Nanobody replacements against an Enterobacterales helix-turn-helix protein

The starting design was a nanobody (VHH) of 118 residues, seated on a helix-turn-helix domain-containing protein from Enterobacterales through its CDR loops and part of its framework. Every structure and binding effect described here was computed, and none was measured.

Target sequence: MSTSYDEKLKAIRKAEGLTQAQLSDLTGIGLSTIKNYETKLKDVGLSVIEKVLSVPKLQKYTLWLMTDQTAPESGQVAPASEFFDTDSKRQKSGA

Starting design: QVQLQESGGGLVQAGGSLRLSCAASGTTSIIIAMGWYRQAPGKEREFVATIFLKDLTVYADSVKGRFTISRDNAKNTVYLQMNSLKPEDTAVYYCAVGQLRRPGVLYWGQGTQVTVSS

Numbering runs sequentially along each chain and follows no antibody scheme. In CDR2, binder F52 lay against the target's helical residues T62, L63 and M66. Binder L53 met target L46, K54 met target E50, L56 met target L53 and T62, and V58 met target Q76. From CDR1, I32 rested on target M66.

In CDR3, L100 touched target Y5 and L46 and made a backbone hydrogen bond to Y5. P103 also touched Y5 and made a backbone hydrogen bond to target S2, while L106 covered target T67 and Q69. The framework placed Y37 on target Q69 and F47 on target L63 and A71, with a backbone hydrogen bond between D61 and target S74. Each mutant was made from the current lead, initially this design, and compared with it. All replacements were in the binder.

Mutant 1. L56N/L106F had a negative predicted effect. In CDR2, L56 had lain against target L53 and T62, whereas asparagine only grazed L53. In CDR3, phenylalanine at 106 kept target T67 but lost Q69. Binder L53 picked up target E50. A polar amide is a poor partner for a leucine side chain, which may explain some of the decline, but either replacement could have been responsible.

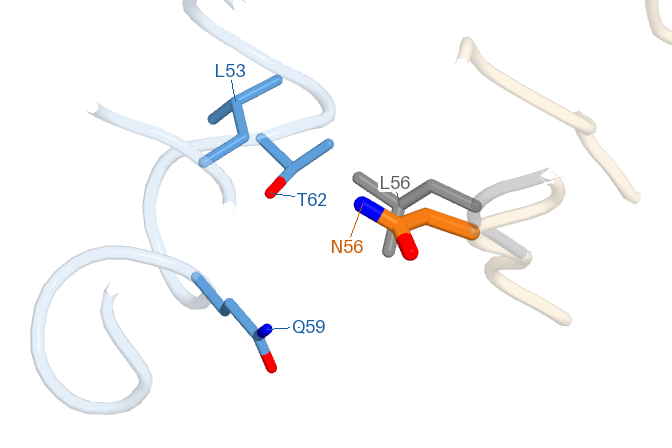
L56N beside target L53, Q59 and T62, with the old side chain in gray, the new one in orange and target residues in blue. Throughout, dashed lines are the polar contacts of just the one model drawn; the description keeps to bonds found in a majority of the models.

Mutant 2. F52Y/V105A was far inferior by the score. F52 had spanned target T62, L63 and M66, while V105 in CDR3 had only brushed target S2. The mutant could not be placed on the target with confidence, so its contacts are unknown. The added hydroxyl may have been hard to accommodate on that largely nonpolar patch, although the alanine could also have altered CDR3.

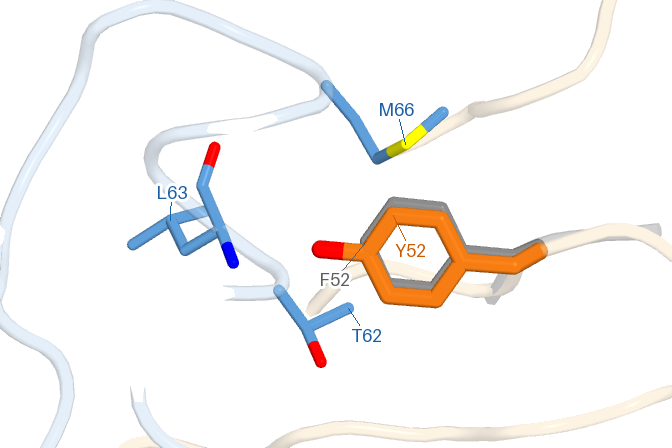
F52Y with target T62, L63 and M66.

Mutant 3. For L100I/G104Y, both in CDR3, the predicted effect was negative. Isoleucine kept target L46 and reached I49, but gave up both the packing and the backbone hydrogen bond with Y5. Glycine 104 had skimmed target S2, K8, M66, T67 and D68; tyrosine pressed against Y5, M66 and T67 and hydrogen-bonded to the M66 backbone. Meanwhile, binder P103 lost target Y5 and L106 lost Q69. The new contacts seem to have come at the expense of the loop's original seating.

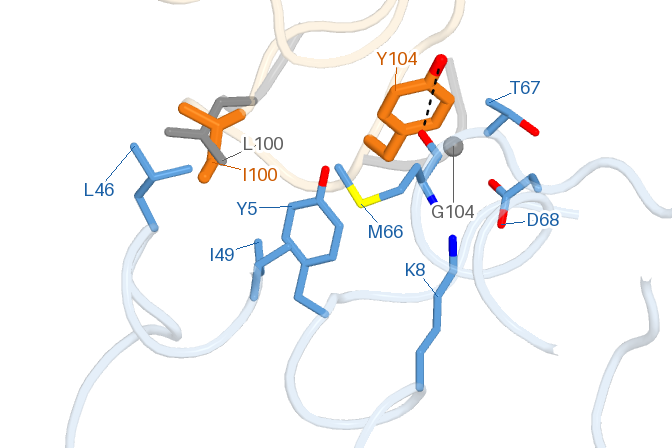
G104Y and L100I among target Y5, K8, L46, I49, M66, T67 and D68.

Mutant 4. L100F alone had a positive predicted effect and became the current lead. Phenylalanine retained leucine's backbone hydrogen bond to target Y5 and its packing against Y5 and L46, and extended to G45. A target glycine leaves room for a flat ring to approach the backbone, so the larger side chain probably filled this site more completely without disturbing the existing contacts.

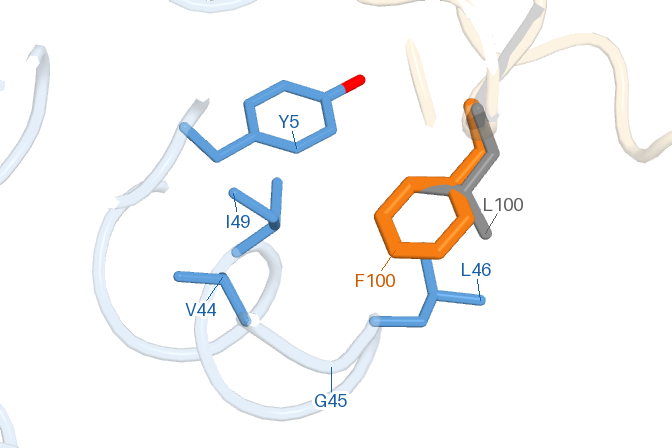
L100F with target Y5, V44, G45, L46 and I49.

Mutant 5. L56M left the score essentially unchanged and was not kept. In the current lead, L56 packed only against target L53, and methionine reached T62 as well. This edge of CDR2 apparently accepted a longer, flexible hydrophobic side chain, but the extra contact brought no predicted benefit.

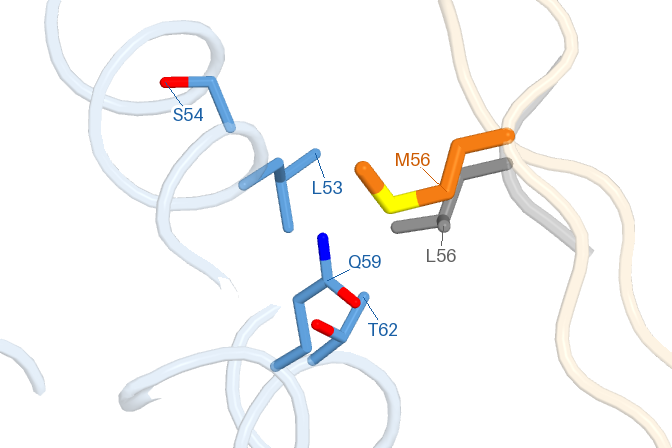
L56M near target L53, S54, Q59 and T62.

Mutant 6. The predicted effect of Y59L was neutral, and the current lead stayed. Both tyrosine and leucine at this CDR2 position had only glancing contact with target S74. With so little of the residue involved in the interface, removing its ring and hydroxyl probably took away nothing the target used.

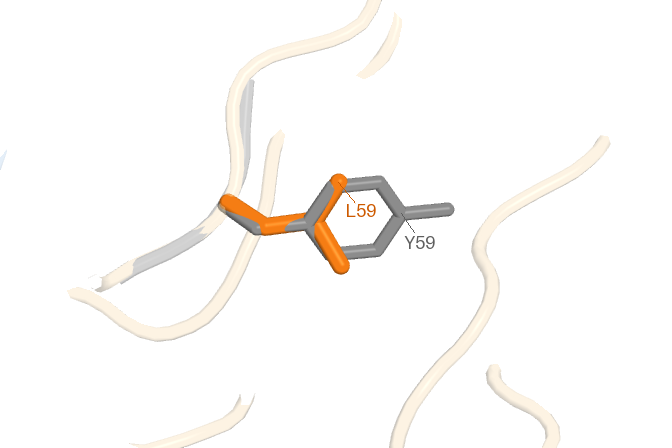
Y59L, with no target residue close enough to be drawn.

Mutant 7. L106P proved inferior by the score. Leucine had bridged target T67, in a helix, and Q69, in a loop, while proline reached only T67. As a lone replacement, it tied the decline to position 106. The likely causes were the shorter reach of proline and the constraint its ring placed on the CDR3 backbone.

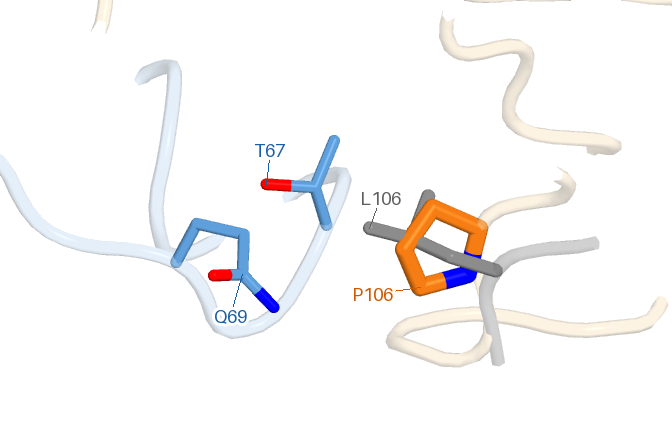
L106P against target T67 and Q69.

Mutant 8. Y59S/F100Y scored about level with the current lead and was not adopted. Serine 59, like tyrosine, hardly met target S74. Tyrosine 100 preserved all of phenylalanine's contacts, added target I49 and hydrogen-bonded to the backbone of target V44. Binder D61 lost its packing against S74. Position 100 thus appeared to tolerate either ring, though any gain from the hydroxyl could have been masked by the change at 59.

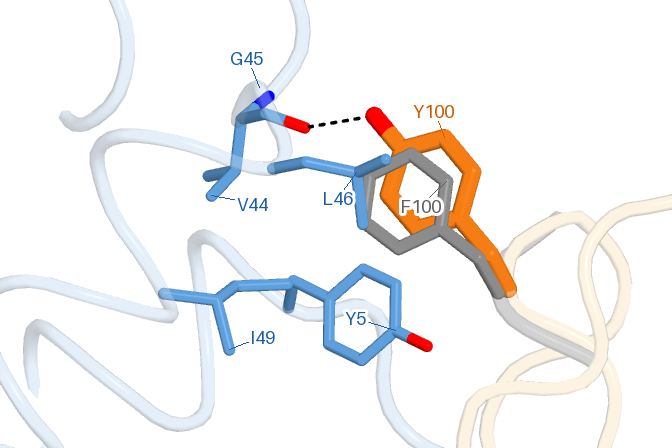
F100Y with target Y5, V44, G45, L46 and I49.

Mutant 9. A negative predicted effect followed I32Y/G104P. Tyrosine 32 in CDR1 stayed on target M66 and added a hydrogen bond to its backbone. Proline 104 turned glycine's light contacts into packing against target Y5, M66 and D68. Around it, binder F100 gained target I49, R102 gained D43 and P103 packed against S2. However, the backbone hydrogen bonds from F100 to Y5 and from P103 to S2 disappeared, as did the packing of P103 on Y5. Proline may have reshaped CDR3, but its effect was not separated from that of the larger residue at 32.

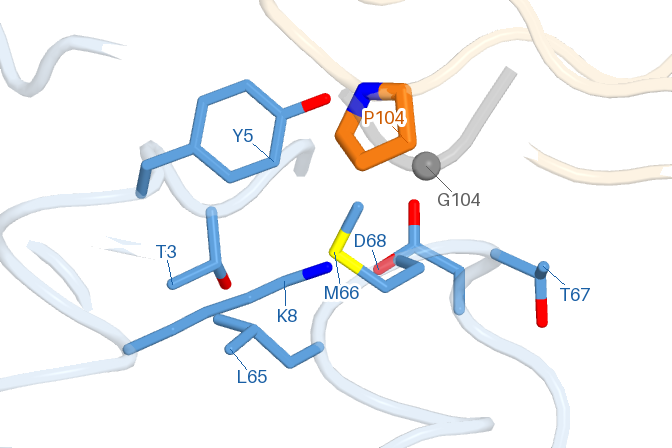
G104P with target T3, Y5, K8, L65, M66, T67 and D68.

Mutant 10. G104E/L106T came out inferior by the score. Glutamate 104 retained only a faint contact with target D68, which carries the same charge. Threonine 106 exchanged leucine's packing on target T67 and Q69 for a hydrogen bond to the T67 backbone, and binder D61 stopped packing against target S74. Charge repulsion and reduced nonpolar contact were both plausible costs.

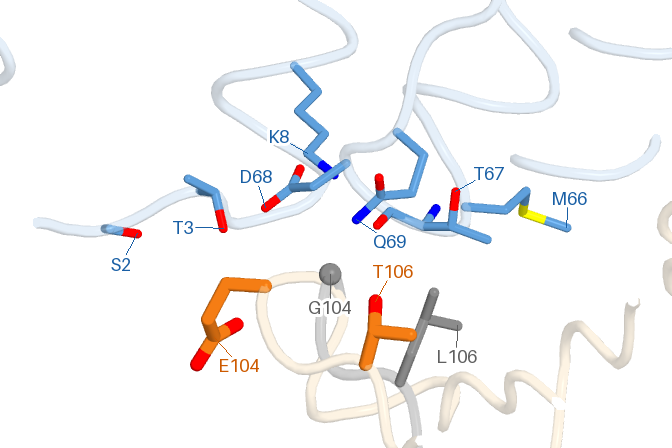
G104E and L106T near target S2, K8, M66, T67, D68 and Q69.

Mutant 11. The predicted effect of V58T/P103K was strongly negative. Threonine 58 still met target Q76, as valine had. Lysine 103 touched target S4 and Y5 but lacked proline's backbone hydrogen bond to S2. Binder L53 gained target E50 while K54 lost it, and D61 lost its packing on target S74. These modest shifts did not readily account for so large a decline. A more flexible CDR3 or a more polar position 58 may have contributed.

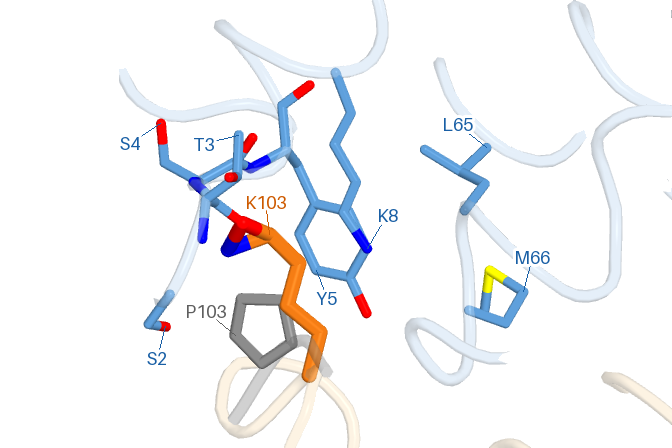
P103K with target S2, T3, S4, Y5 and K8.

Mutant 12. I30P/V58I was superior by the score and took over as the current lead. In CDR1, I30 had barely reached target L46, and proline settled against it. In CDR2, isoleucine kept target Q76 and added Q59, its extra carbon plausibly letting it lie along both glutamines. Binder L53 also gained a contact with target L53. Both replacements added packing, so neither could be credited alone.

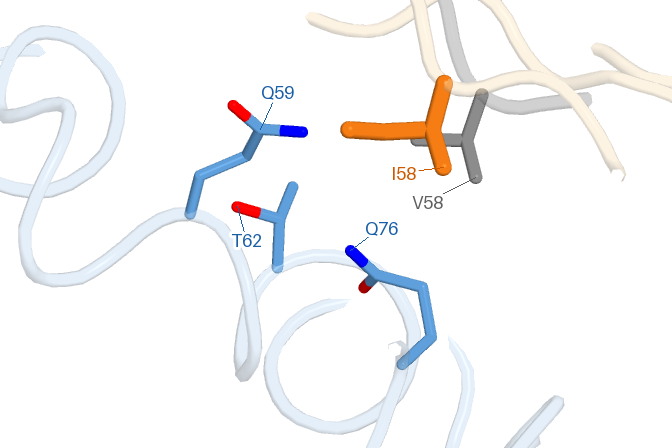
V58I with target Q59, T62 and Q76.

Mutant 13. F100L/G104K had a large negative predicted effect. Leucine 100 kept target Y5 and L46, including the backbone hydrogen bond, but gave up G45. Lysine 104 packed against target S2 and D68. Binder I58 gained target T62, but P30 lost L46, Y37 lost Q69 and P103 lost its backbone hydrogen bond to S2. Undoing the replacement from mutant 4 probably explained part of the drop. Lysine did not compensate despite lying beside an aspartate, and may have crowded the loop.

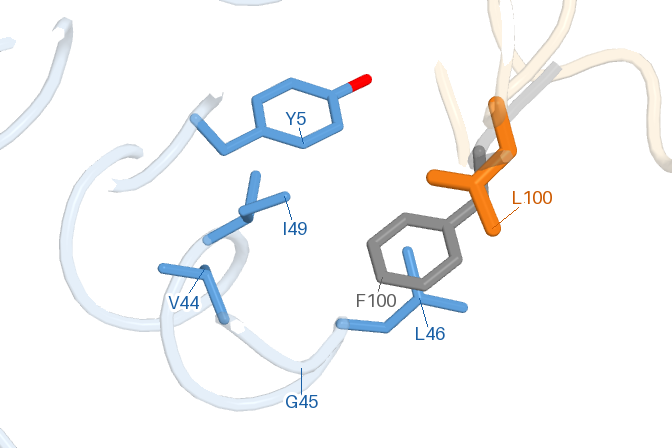
F100L beside target Y5, V44, G45, L46 and I49.

Mutant 14. By the score, L56I/F100L was inferior. In the current lead, L56 touched target L53 and T62, while isoleucine, which branches nearer the backbone, held only L53. Leucine 100 retained just target L46, losing G45 and both interactions with Y5. Binder P30 again came away from L46. The result agreed with a preference for a ring at 100, though the isoleucine may have shared the cost.

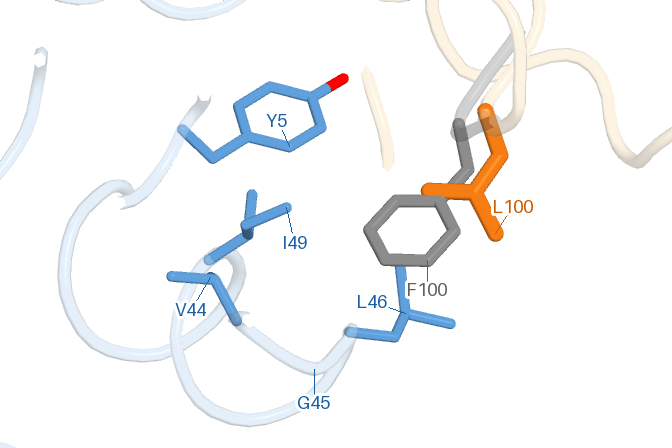
F100L with target Y5, V44, G45, L46 and I49.

Mutant 15. P103V made no appreciable difference to the score, so proline was retained. Valine preserved the backbone hydrogen bond to target S2 and the packing against Y5, and added S4. The proline ring was evidently dispensable when another compact nonpolar residue took its place. That suggested the loss of proline alone did not explain mutant 11.

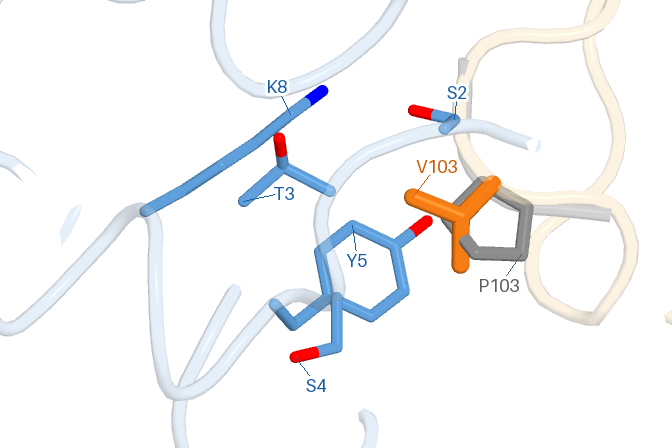
P103V near target S2, T3, S4, Y5 and K8.

Mutant 16. With P30T/I32V, the predicted effect was positive, and this became the current lead. Threonine 30 only grazed target L46, where proline had packed, and the smaller valine 32 remained on target M66. The contacts did not explain the improvement. CDR1 may have fitted more comfortably with these residues, and the contact between position 30 and L46 appeared not to be essential.

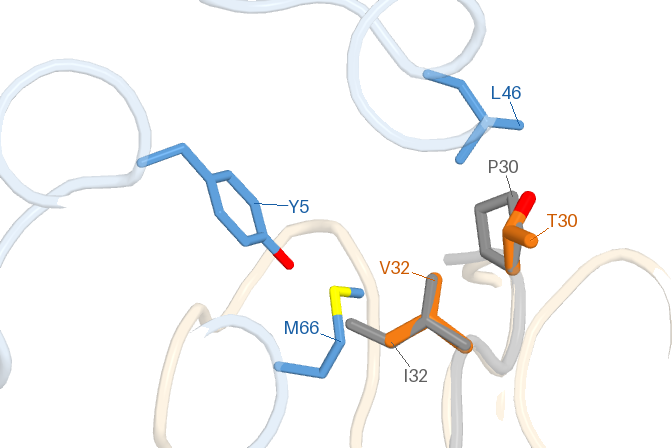
I32V and P30T with target Y5, L46 and M66.

Mutant 17. F52A/L106K fell far below the current lead by the score. Alanine 52 lost target L63 and barely reached T62 and M66, all of which the ring had covered. Lysine 106 kept target T67 but lost Q69. Binder T50 and I58 picked up target L63, and Y59 formed a backbone hydrogen bond to target S74. These gains apparently could not make up for the missing ring, although the lysine may have added to the loss.

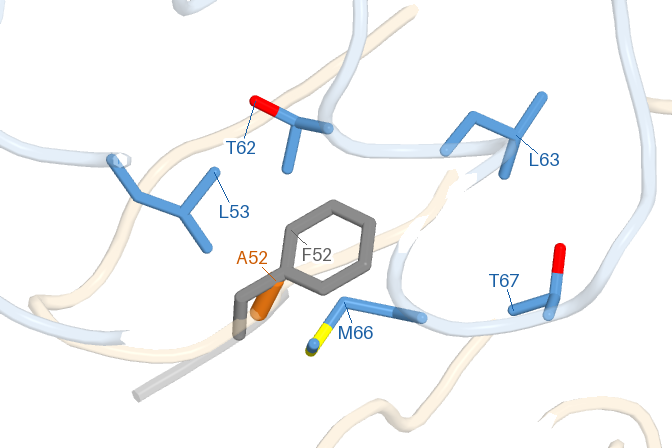
F52A with target L53, T62, L63, M66 and T67.

The best design overall was mutant 16, which carried I30T/I32V/V58I/L100F relative to the start. It was far superior to the starting design by the score, and its interface was predicted with confidence.

Final design: QVQLQESGGGLVQAGGSLRLSCAASGTTSTIVAMGWYRQAPGKEREFVATIFLKDLTIYADSVKGRFTISRDNAKNTVYLQMNSLKPEDTAVYYCAVGQFRRPGVLYWGQGTQVTVSS

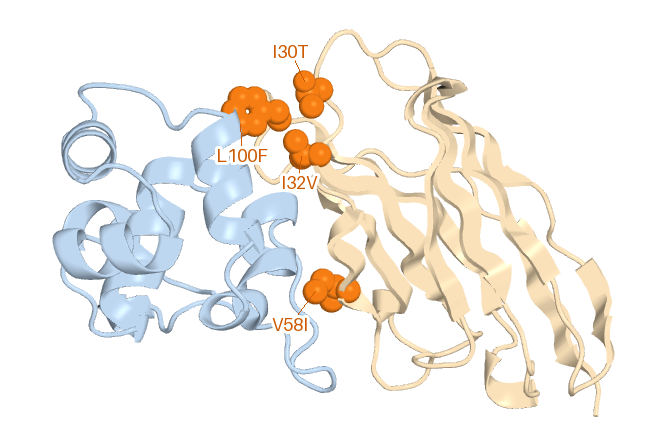
The whole final complex, with the target in pale blue, the binder in pale orange and the side chains that differ from the start as orange spheres.

For this target, the predictions favor two aromatic anchors. One is binder position 100, against target Y5, G45 and L46, where phenylalanine gave the only gain traced to a single replacement and tyrosine appeared acceptable. The other is F52, over target T62, L63 and M66. Both mutants that changed it fell sharply, though each carried a second replacement.

Around these anchors, the predictions favor moderate nonpolar side chains: leucine or methionine at 56 by target L53 and T62, proline or valine at 103 on target Y5, and leucine at 106 across target T67 and Q69. Isoleucine at 58, meeting target Q59 and Q76, and the CDR1 pair T30 and V32 are favored on evidence from double mutants. Position 59 appears permissive. The final interface also kept binder Y37, F47, L53, K54 and D61, none of which was varied.

The predictions argue against proline at 106 and a return to an aliphatic residue at 100. Less directly, they disfavor polar or charged residues at 56, 58, 103 and 106. Glycine is the favored choice at 104, since every mutant that gave it a side chain was inferior, always alongside another replacement. Extra contacts or hydrogen bonds were no assurance of stronger predicted binding, especially when CDR3 lost its existing hold on target Y5 or S2.